Researcher: The target is the non-heme iron oxygenase ferredoxin subunit from an Acidobacteriota bacterium.

Target sequence: MPFVPALPLSALPEGERVGIRLGGHEIVLFRVDGRIHAFEDRCPHLGARLSEVGHVRAGTVICVLHCAKFDLETGRVLAIPAEEDLVRFATRVVGGTIEVELGD

Starting minibinder: SDADEFVREMIRLMKEEFGDLDEAALARPIRALLRLLRRVGRGALRAHLRRSLRLIRRSPELSPEEKRFQIRLHREMFRANERYGFP

A model of the two together, with the target as the first chain:
């Protein structure tokens, strides 16, 4: 599947996150240690979005709603009360643009 | 303010559980959580939090300390919803 242009790298400072809509998906991008991590930006409960309530620490994504923890590299659930892995998207940076590989 | 109190209490609980945390980096997502709690109906929020507490209490994977943390965390969210939530 091709990579789709998402956002200029300069628009996502180190340590920050942003929620975007791309190709019919709602996606959160995290920039951590110079790397871009992309996940679906939606919690199935209460309408929470990781772009808003998410925090990254020590290689984990934490949703502060339940302090649910997910692996930053894989999106895999690390502890209950979270029950489902995050949907992860591959990313790359080409010519100063963040690109995301959608699974469509 | 009550919003500032919520942020302080949530950060205190998270520091107790996770140790060294960047408090400035946590303030923004916790305020976003408070905004979510204010706009969700009391019934829907309470049902969601009660389901979450049932999972926590029944978990063989969580230590007693982790369960106590989760119970305290949920209590703060119930308190915030009661003070600021929609009827």
């Amino acid at each position: 599947m091709p990579f789709v242009p998402a956002l200029p790298l300069s628009a996502l400072p180190e340590g920050e996150r942003v929620g975007i809509r791309l190709g019919g998906h709602e996606i959160v991008l995290f920039r951590v240690d110079g790397r871009i991590h992309a996940f679906e930006d939606r919690c199935p409960h209460l309408g929470a979005r990781l772009s808003e309530v998410g925090h990254v620490r020590a290689g984990t994504v934490i949703c502060v709603l339940h302090c649910a923890k997910f692996d930053l590299e894989t999106g895999r659930v690390l502890a209950i009360p979270a029950e489902e892995d995050l949907v992860r998207f591959a990313t790359r940076v080409v010519g100063g643009t963040i690109e995301v590989e959608l699974g469509d | 303010s009550d919003a500032d109190e919520f942020v302080r209490e949530m950060i205190r609980l998270m520091k107790e559980e996770f140790g060294d945390l960047d408090e400035a980096a946590l303030a923004r997502p916790i305020r976003a959580l408070l905004r979510l709690l204010r706009r969700v109906g009391r019934g829907a929020l309470r049902a969601h939090l009660r389901r979450s507490l049932r999972l926590i209490r029944r978990s063989p994977e969580l230590s007693p300390e982790e369960k106590r943390f989760q119970i305290r965390l949920h209590r703060e969210m119930f308190r915030a919803n009661e003070r600021y939530g929609f009827p």

Modeller: All structures and effects on binding here are computational predictions, not measurements.

Researcher: The first round is P29N, in the binder's second helix, where proline rests against target V53 and V64. What is the expected effect?

Modeller: It is expected to diminish binding greatly, and no reliable bound arrangement emerges. A polar amide probably suits those nonpolar valines poorly. The starting design remains the reference, our best so far.

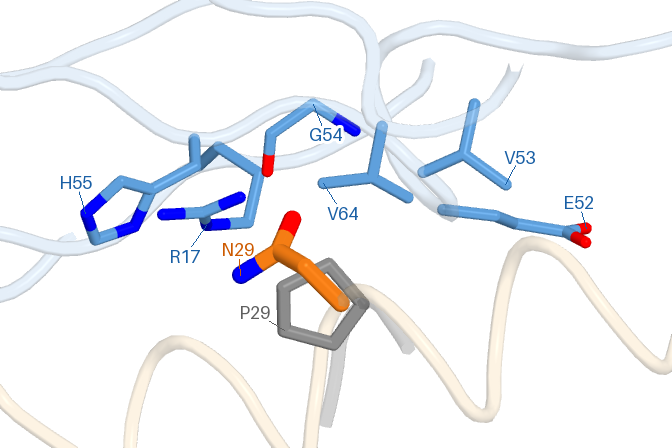
P29N laid onto the earlier pose near target V53 and V64, with the old side chain gray, the new one orange and target residues blue. In every panel, a dashed line is a polar contact in that particular model; the text counts only contacts that most of the models share.

Researcher: Binder R51, in helix 3, forms a salt bridge with target E83, and Q70, in helix 4, hydrogen-bonds to target H66's backbone. Does R51Y with Q70I stick better?

Modeller: No, predicted binding is worse. Tyrosine hydrogen-bonds to E83, while isoleucine, lacking a polar group, only grazes H66. Either substitution could be responsible.

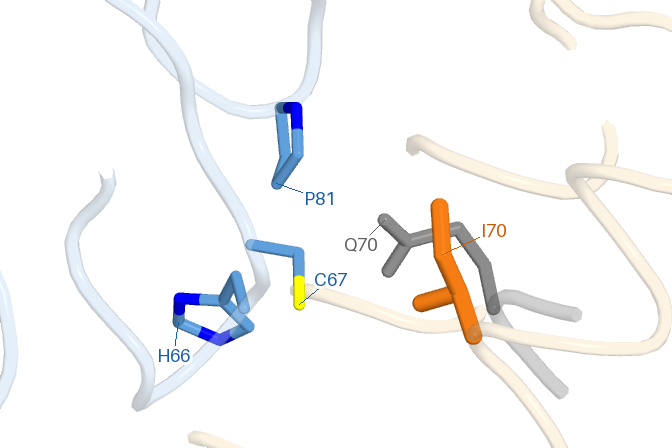
Q70I beside target H66, C67 and P81.

Researcher: Does R51Y alone, replacing that salt-bridging arginine, enhance binding?

Modeller: No, predicted binding is essentially unaltered, though tyrosine hardly reaches target E83. The salt bridge seems dispensable, which points to Q70I in the previous loss.

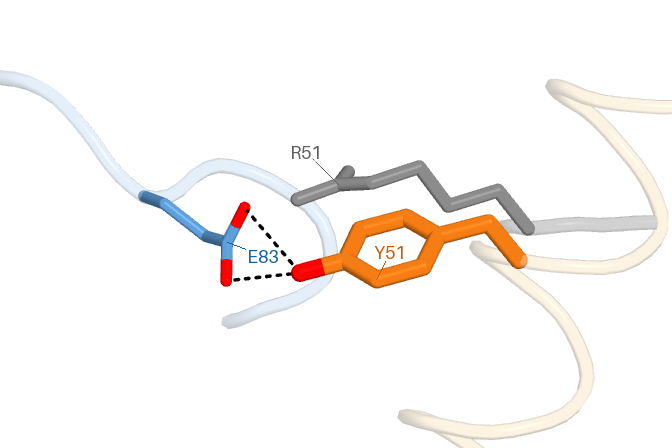
R51Y beside target E83.

Researcher: Binder D20, in the loop after helix 1, has a backbone hydrogen bond with target R57. What should D20E do?

Modeller: It is expected to have no real effect. The longer glutamate keeps the charge but only brushes R57, so that bond may matter little.

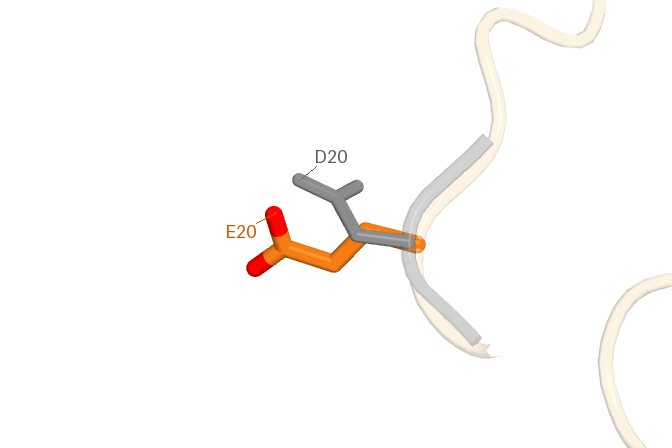
D20E, with no target residue close enough to draw.

Researcher: Does P29W, replacing the proline against target V53 and V64, improve the hold?

Modeller: No, modelled binding worsens. Tryptophan lies against target G47, A48, R49, V53 and L65 and hydrogen-bonds to E52, but the binder shifts, and its F18 loses target R57 and K69. The ring is probably too large for the original seat.

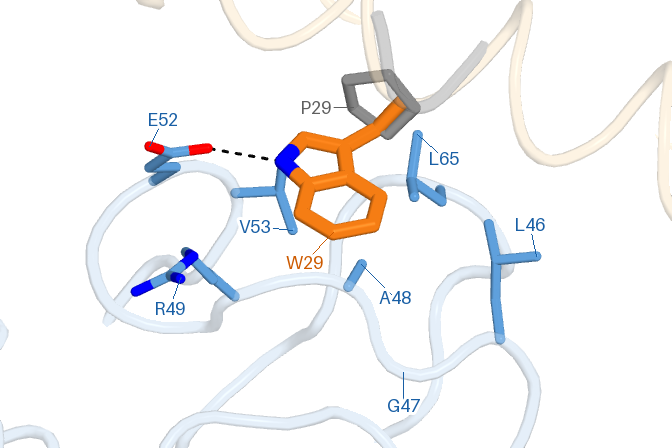
P29W near target A48, R49, E52, V53 and L65, with the old binder laid onto the new pose.

Researcher: In helix 2, binder I30 grazes target V64, and V40 rests on target L46. Does I30V with V40F enhance binding?

Modeller: No, it reduces predicted binding. Phenylalanine keeps the L46 contact, but V30 has no stable partner. Binder M14 leaves target C67, and F18 trades its R57 hydrogen bond and K69 contact for packing on target R57 and V64. This round cannot separate the two causes.

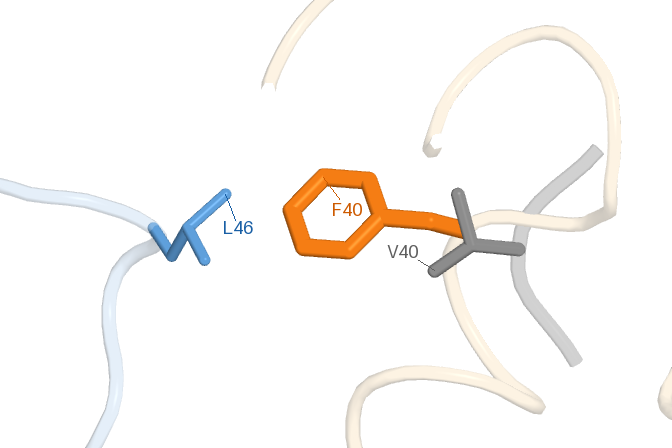
V40F beside target L46, with the old binder laid onto the new pose.

Researcher: What is expected of R51K, at the binder arginine paired with target E83?

Modeller: No appreciable effect on predicted binding. Lysine keeps the charge without holding a contact, again suggesting that the pairing contributes little.

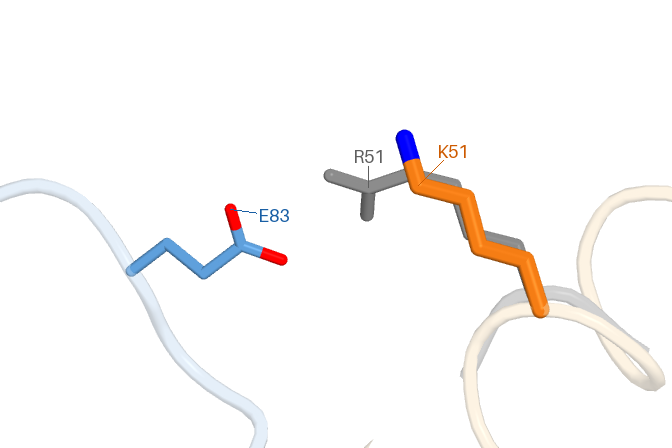
R51K beside target E83.

Researcher: Binder F69, in helix 4, lies against target C67. Does F69W stick better when combined with I30V, at the grazing contact with target V64?

Modeller: No, predicted binding is far worse. Tryptophan still meets C67 and V30 touches nothing steadily, while binder H48 loses target H66 and D20 loses target R57. The larger ring may disturb the fit, though it is not tested alone.

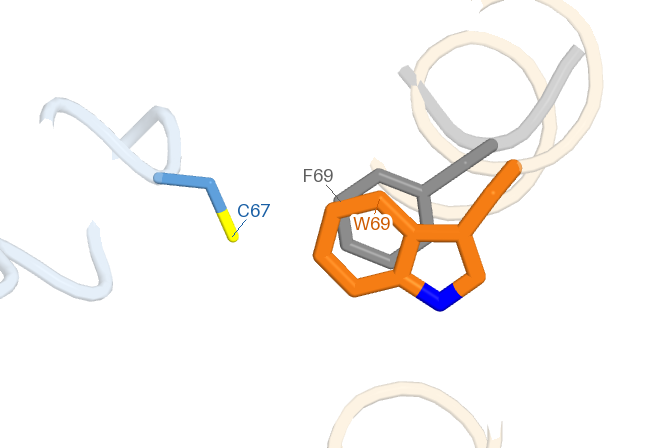
F69W beside target C67.

Researcher: Does I30V by itself, trimming the isoleucine near target V64, enhance binding?

Modeller: No, it reduces computed binding. The faint contact disappears, and binder M14 and F18 rearrange as they do alongside V40F. Isoleucine may help position helix 1. This substitution could explain the V40F pair's loss, while F69W seems to add harm.

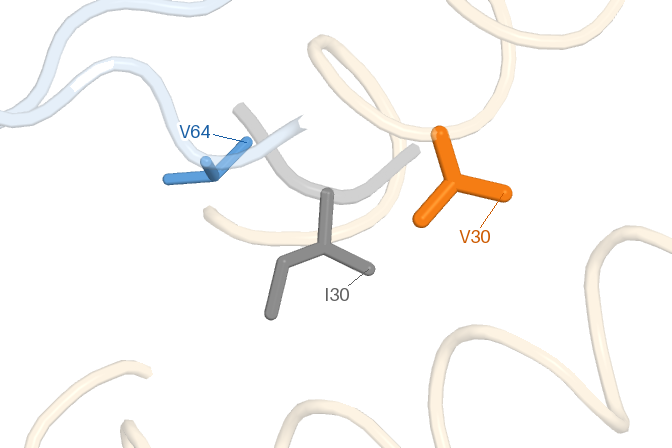
I30V beside target V64.

Researcher: Binder H48, in helix 3, packs against target H45, L46 and H66 and hydrogen-bonds to H66. What should H48S do?

Modeller: It is expected to enhance binding, and this design becomes the reference. Serine keeps the L46 contact and the H66 hydrogen bond without packing against either histidine. A smaller polar group may relieve crowding there.

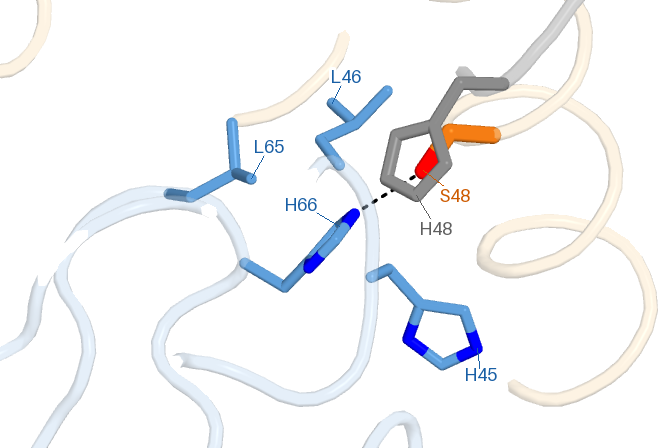
H48S among target H45, L46, L65 and H66.

Researcher: Binder A32, in helix 2, sits against target E52. Does A32V make it stick better?

Modeller: No, predicted binding is worse. Valine also reaches target V53, but binder L36 loses target A48. A branched side chain may fit this close approach, and the helix, less well than alanine.

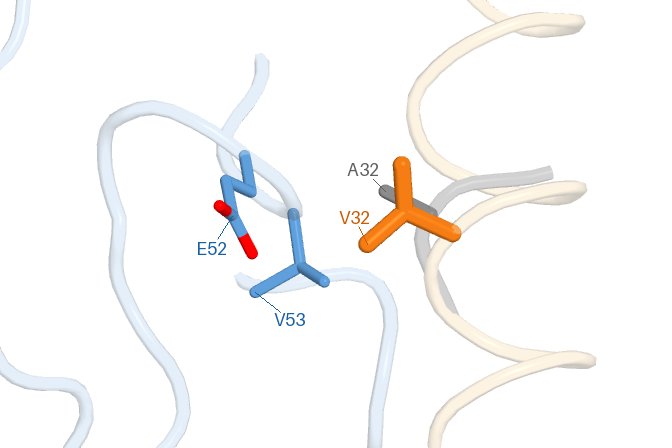
A32V beside target E52 and V53.

Researcher: Binder L37, in helix 2, skims target L65, and S52, in helix 3, hydrogen-bonds to target H66. Does L37Q with S52K enhance binding?

Modeller: No, it sharply reduces predicted binding, leaving no dependable pose. Glutamine could weaken nonpolar packing, or the long, charged lysine could crowd H66; neither is isolated.

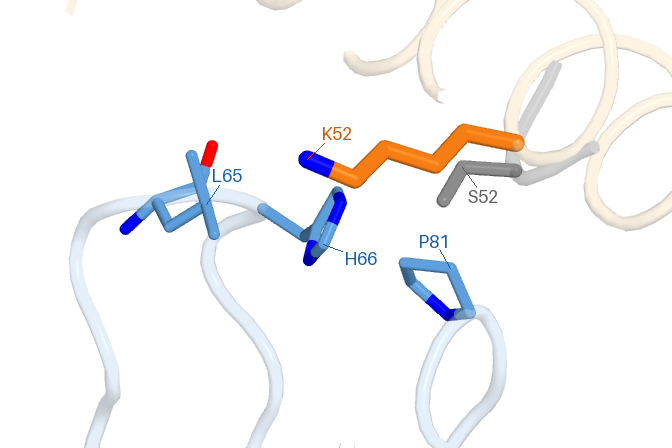
S52K laid onto the earlier pose near target L65, H66 and P81.

Researcher: What is the expected effect of P29A, at the proline against target V53 and V64?

Modeller: Essentially none is predicted, so the reference stands. Alanine keeps both contacts, suggesting that being small and nonpolar matters more than proline's ring. Binder Q70 loses its bond to target H66, so that bond alone may not explain the Q70I pair's loss.

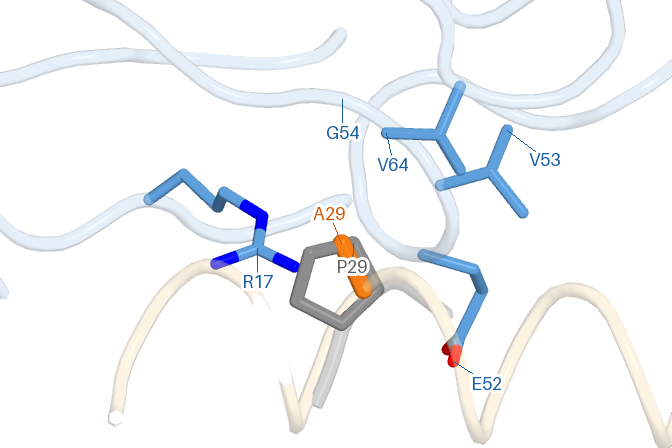
P29A near target V53 and V64.

Researcher: Binder F18, in helix 1, packs against target K69 and has a backbone hydrogen bond with target R57. Does F18N improve the hold?

Modeller: No, modelled binding worsens. Asparagine scarcely meets R57, and binder L62 loses target I80. A small amide probably cannot replace the ring's broad nonpolar surface.

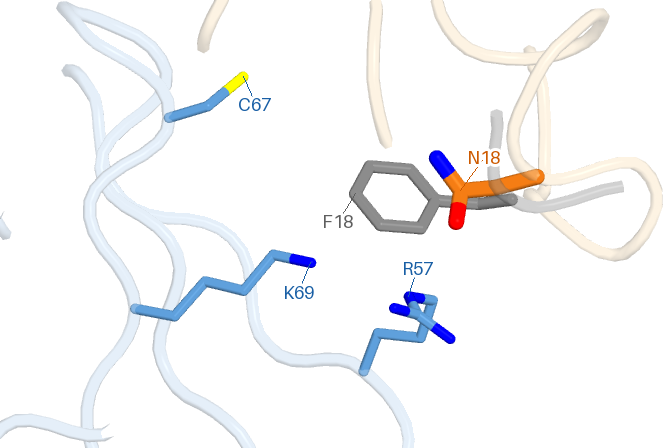
F18N near target R57, C67 and K69.

Researcher: Binder P29 rests on target V53 and V64, and L62, in a loop, on target I80. Does P29Y with L62V enhance binding?

Modeller: No, it greatly reduces predicted binding. Tyrosine meets target E52 and V53, while V62 loses I80. Binder E66 gains a salt bridge with target K69, but L26 loses target H55 and R28 loses target E16. Bulk at 29 may again displace helix 2, though L62V could contribute.

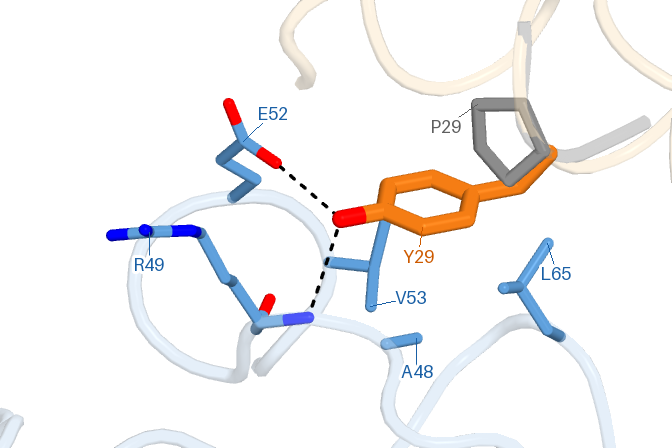
P29Y near target E52, V53 and L65, with the old binder laid onto the new pose.

Researcher: What should A32P do, at the binder alanine against target E52?

Modeller: It is expected to diminish binding. Proline still touches E52, but binder L62 loses target I80. Lacking a backbone amide hydrogen, proline may distort the helix here.

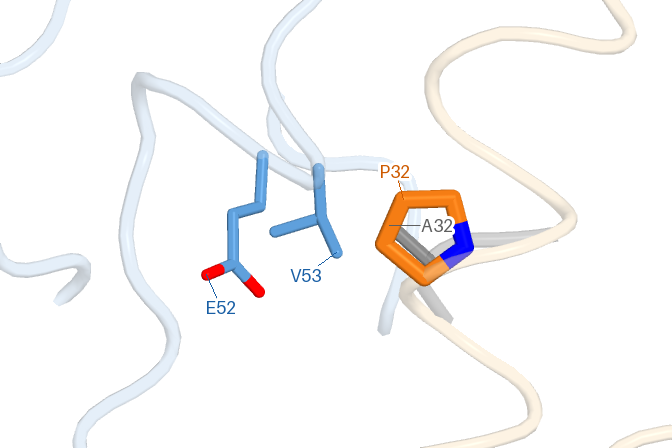
A32P beside target E52 and V53.

Researcher: Binder M14, in helix 1, touches target C67, while N81, in helix 4, has no lasting target contact. Does M14F with N81H stick better?

Modeller: Yes, predicted binding improves, making this the reference. Phenylalanine settles against target V64, and H81 still has no regular partner. The ring may cover that nonpolar patch better, but neither substitution can take sole credit.

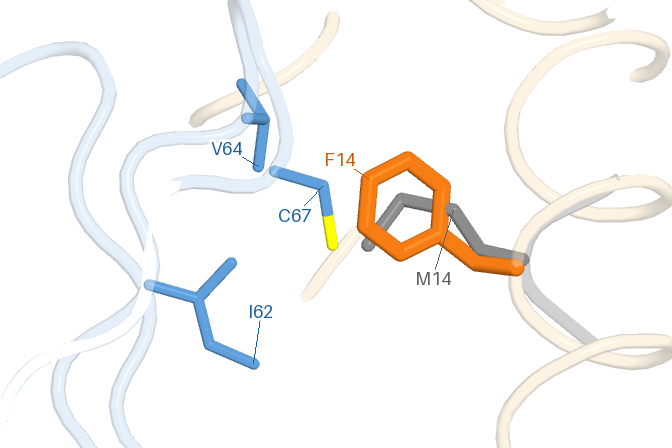
M14F near target I62, V64 and C67.

Researcher: Binder S52 and H74, in helices 3 and 4, both lie against target H66 in this reference. Does S52V with H74Q enhance binding?

Modeller: Yes, it greatly enhances predicted binding, and both are kept. Valine packs against target H66 and P81, while glutamine hydrogen-bonds to H66's backbone and side chain. Binder E17 gains a salt bridge with target K69, and L55 reaches P81. Binder M77 moves from target L65 to H66, and F69 and L73 leave target C67. Snugger packing and better hydrogen bonding plausibly combine, though their shares are unknown.

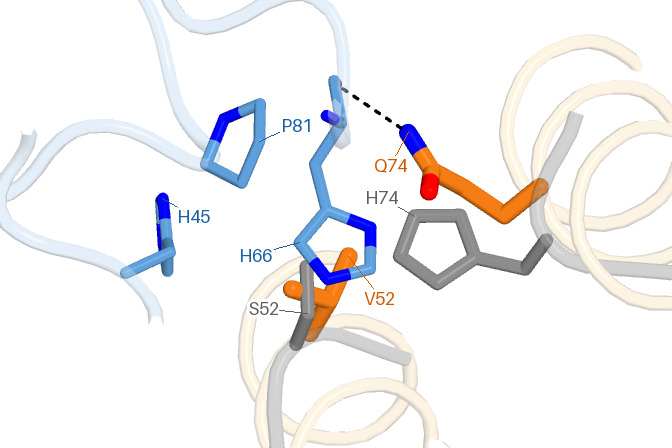
S52V and H74Q around target H45, H66 and P81.

Researcher: Which design is best overall?

Modeller: That one, carrying M14F, H48S, S52V, H74Q and N81H. It is predicted to bind far better than the start, with a confidently modelled interface.

Final sequence: SDADEFVREMIRLFKEEFGDLDEAALARPIRALLRLLRRVGRGALRASLRRVLRLIRRSPELSPEEKRFQIRLQREMFRAHERYGFP

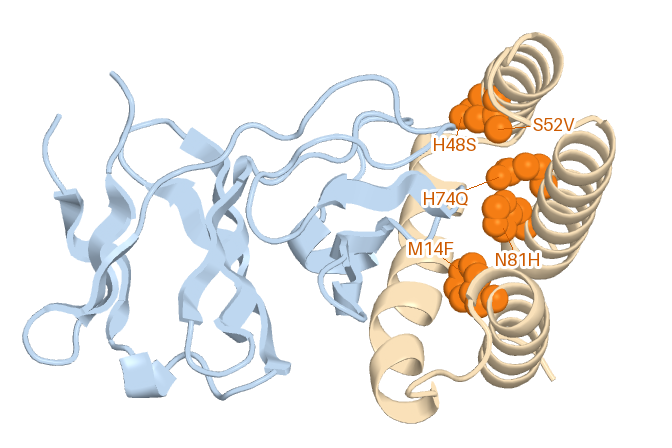
The final complex, with the target pale blue, the binder pale orange and side chains that differ from the start as orange spheres.

Researcher: What does this target want from a binder?

Modeller: Around target H66, the predictions favor a small hydrogen-bonding residue at binder position 48 and, as a pair, compact nonpolar valine at 52 with glutamine at 74. They favor phenylalanine at 18, against target R57, I62, C67 and K69, and probably at 14, over V64 and C67. Helix 2 does best with proline or alanine at 29, against target V53 and V64, isoleucine at 30 and alanine at 32. Positions 20 and 51 tolerate the changes tried.

The predictions argue against polar or bulky residues at 29, trimming 30, valine or proline at 32, and a small polar residue at 18. Q70I, F69W, L62V, L37Q and S52K are suspect, though seen only in pairs. Overall, they favor side chains that fit the existing pose over ones that simply touch more of the target.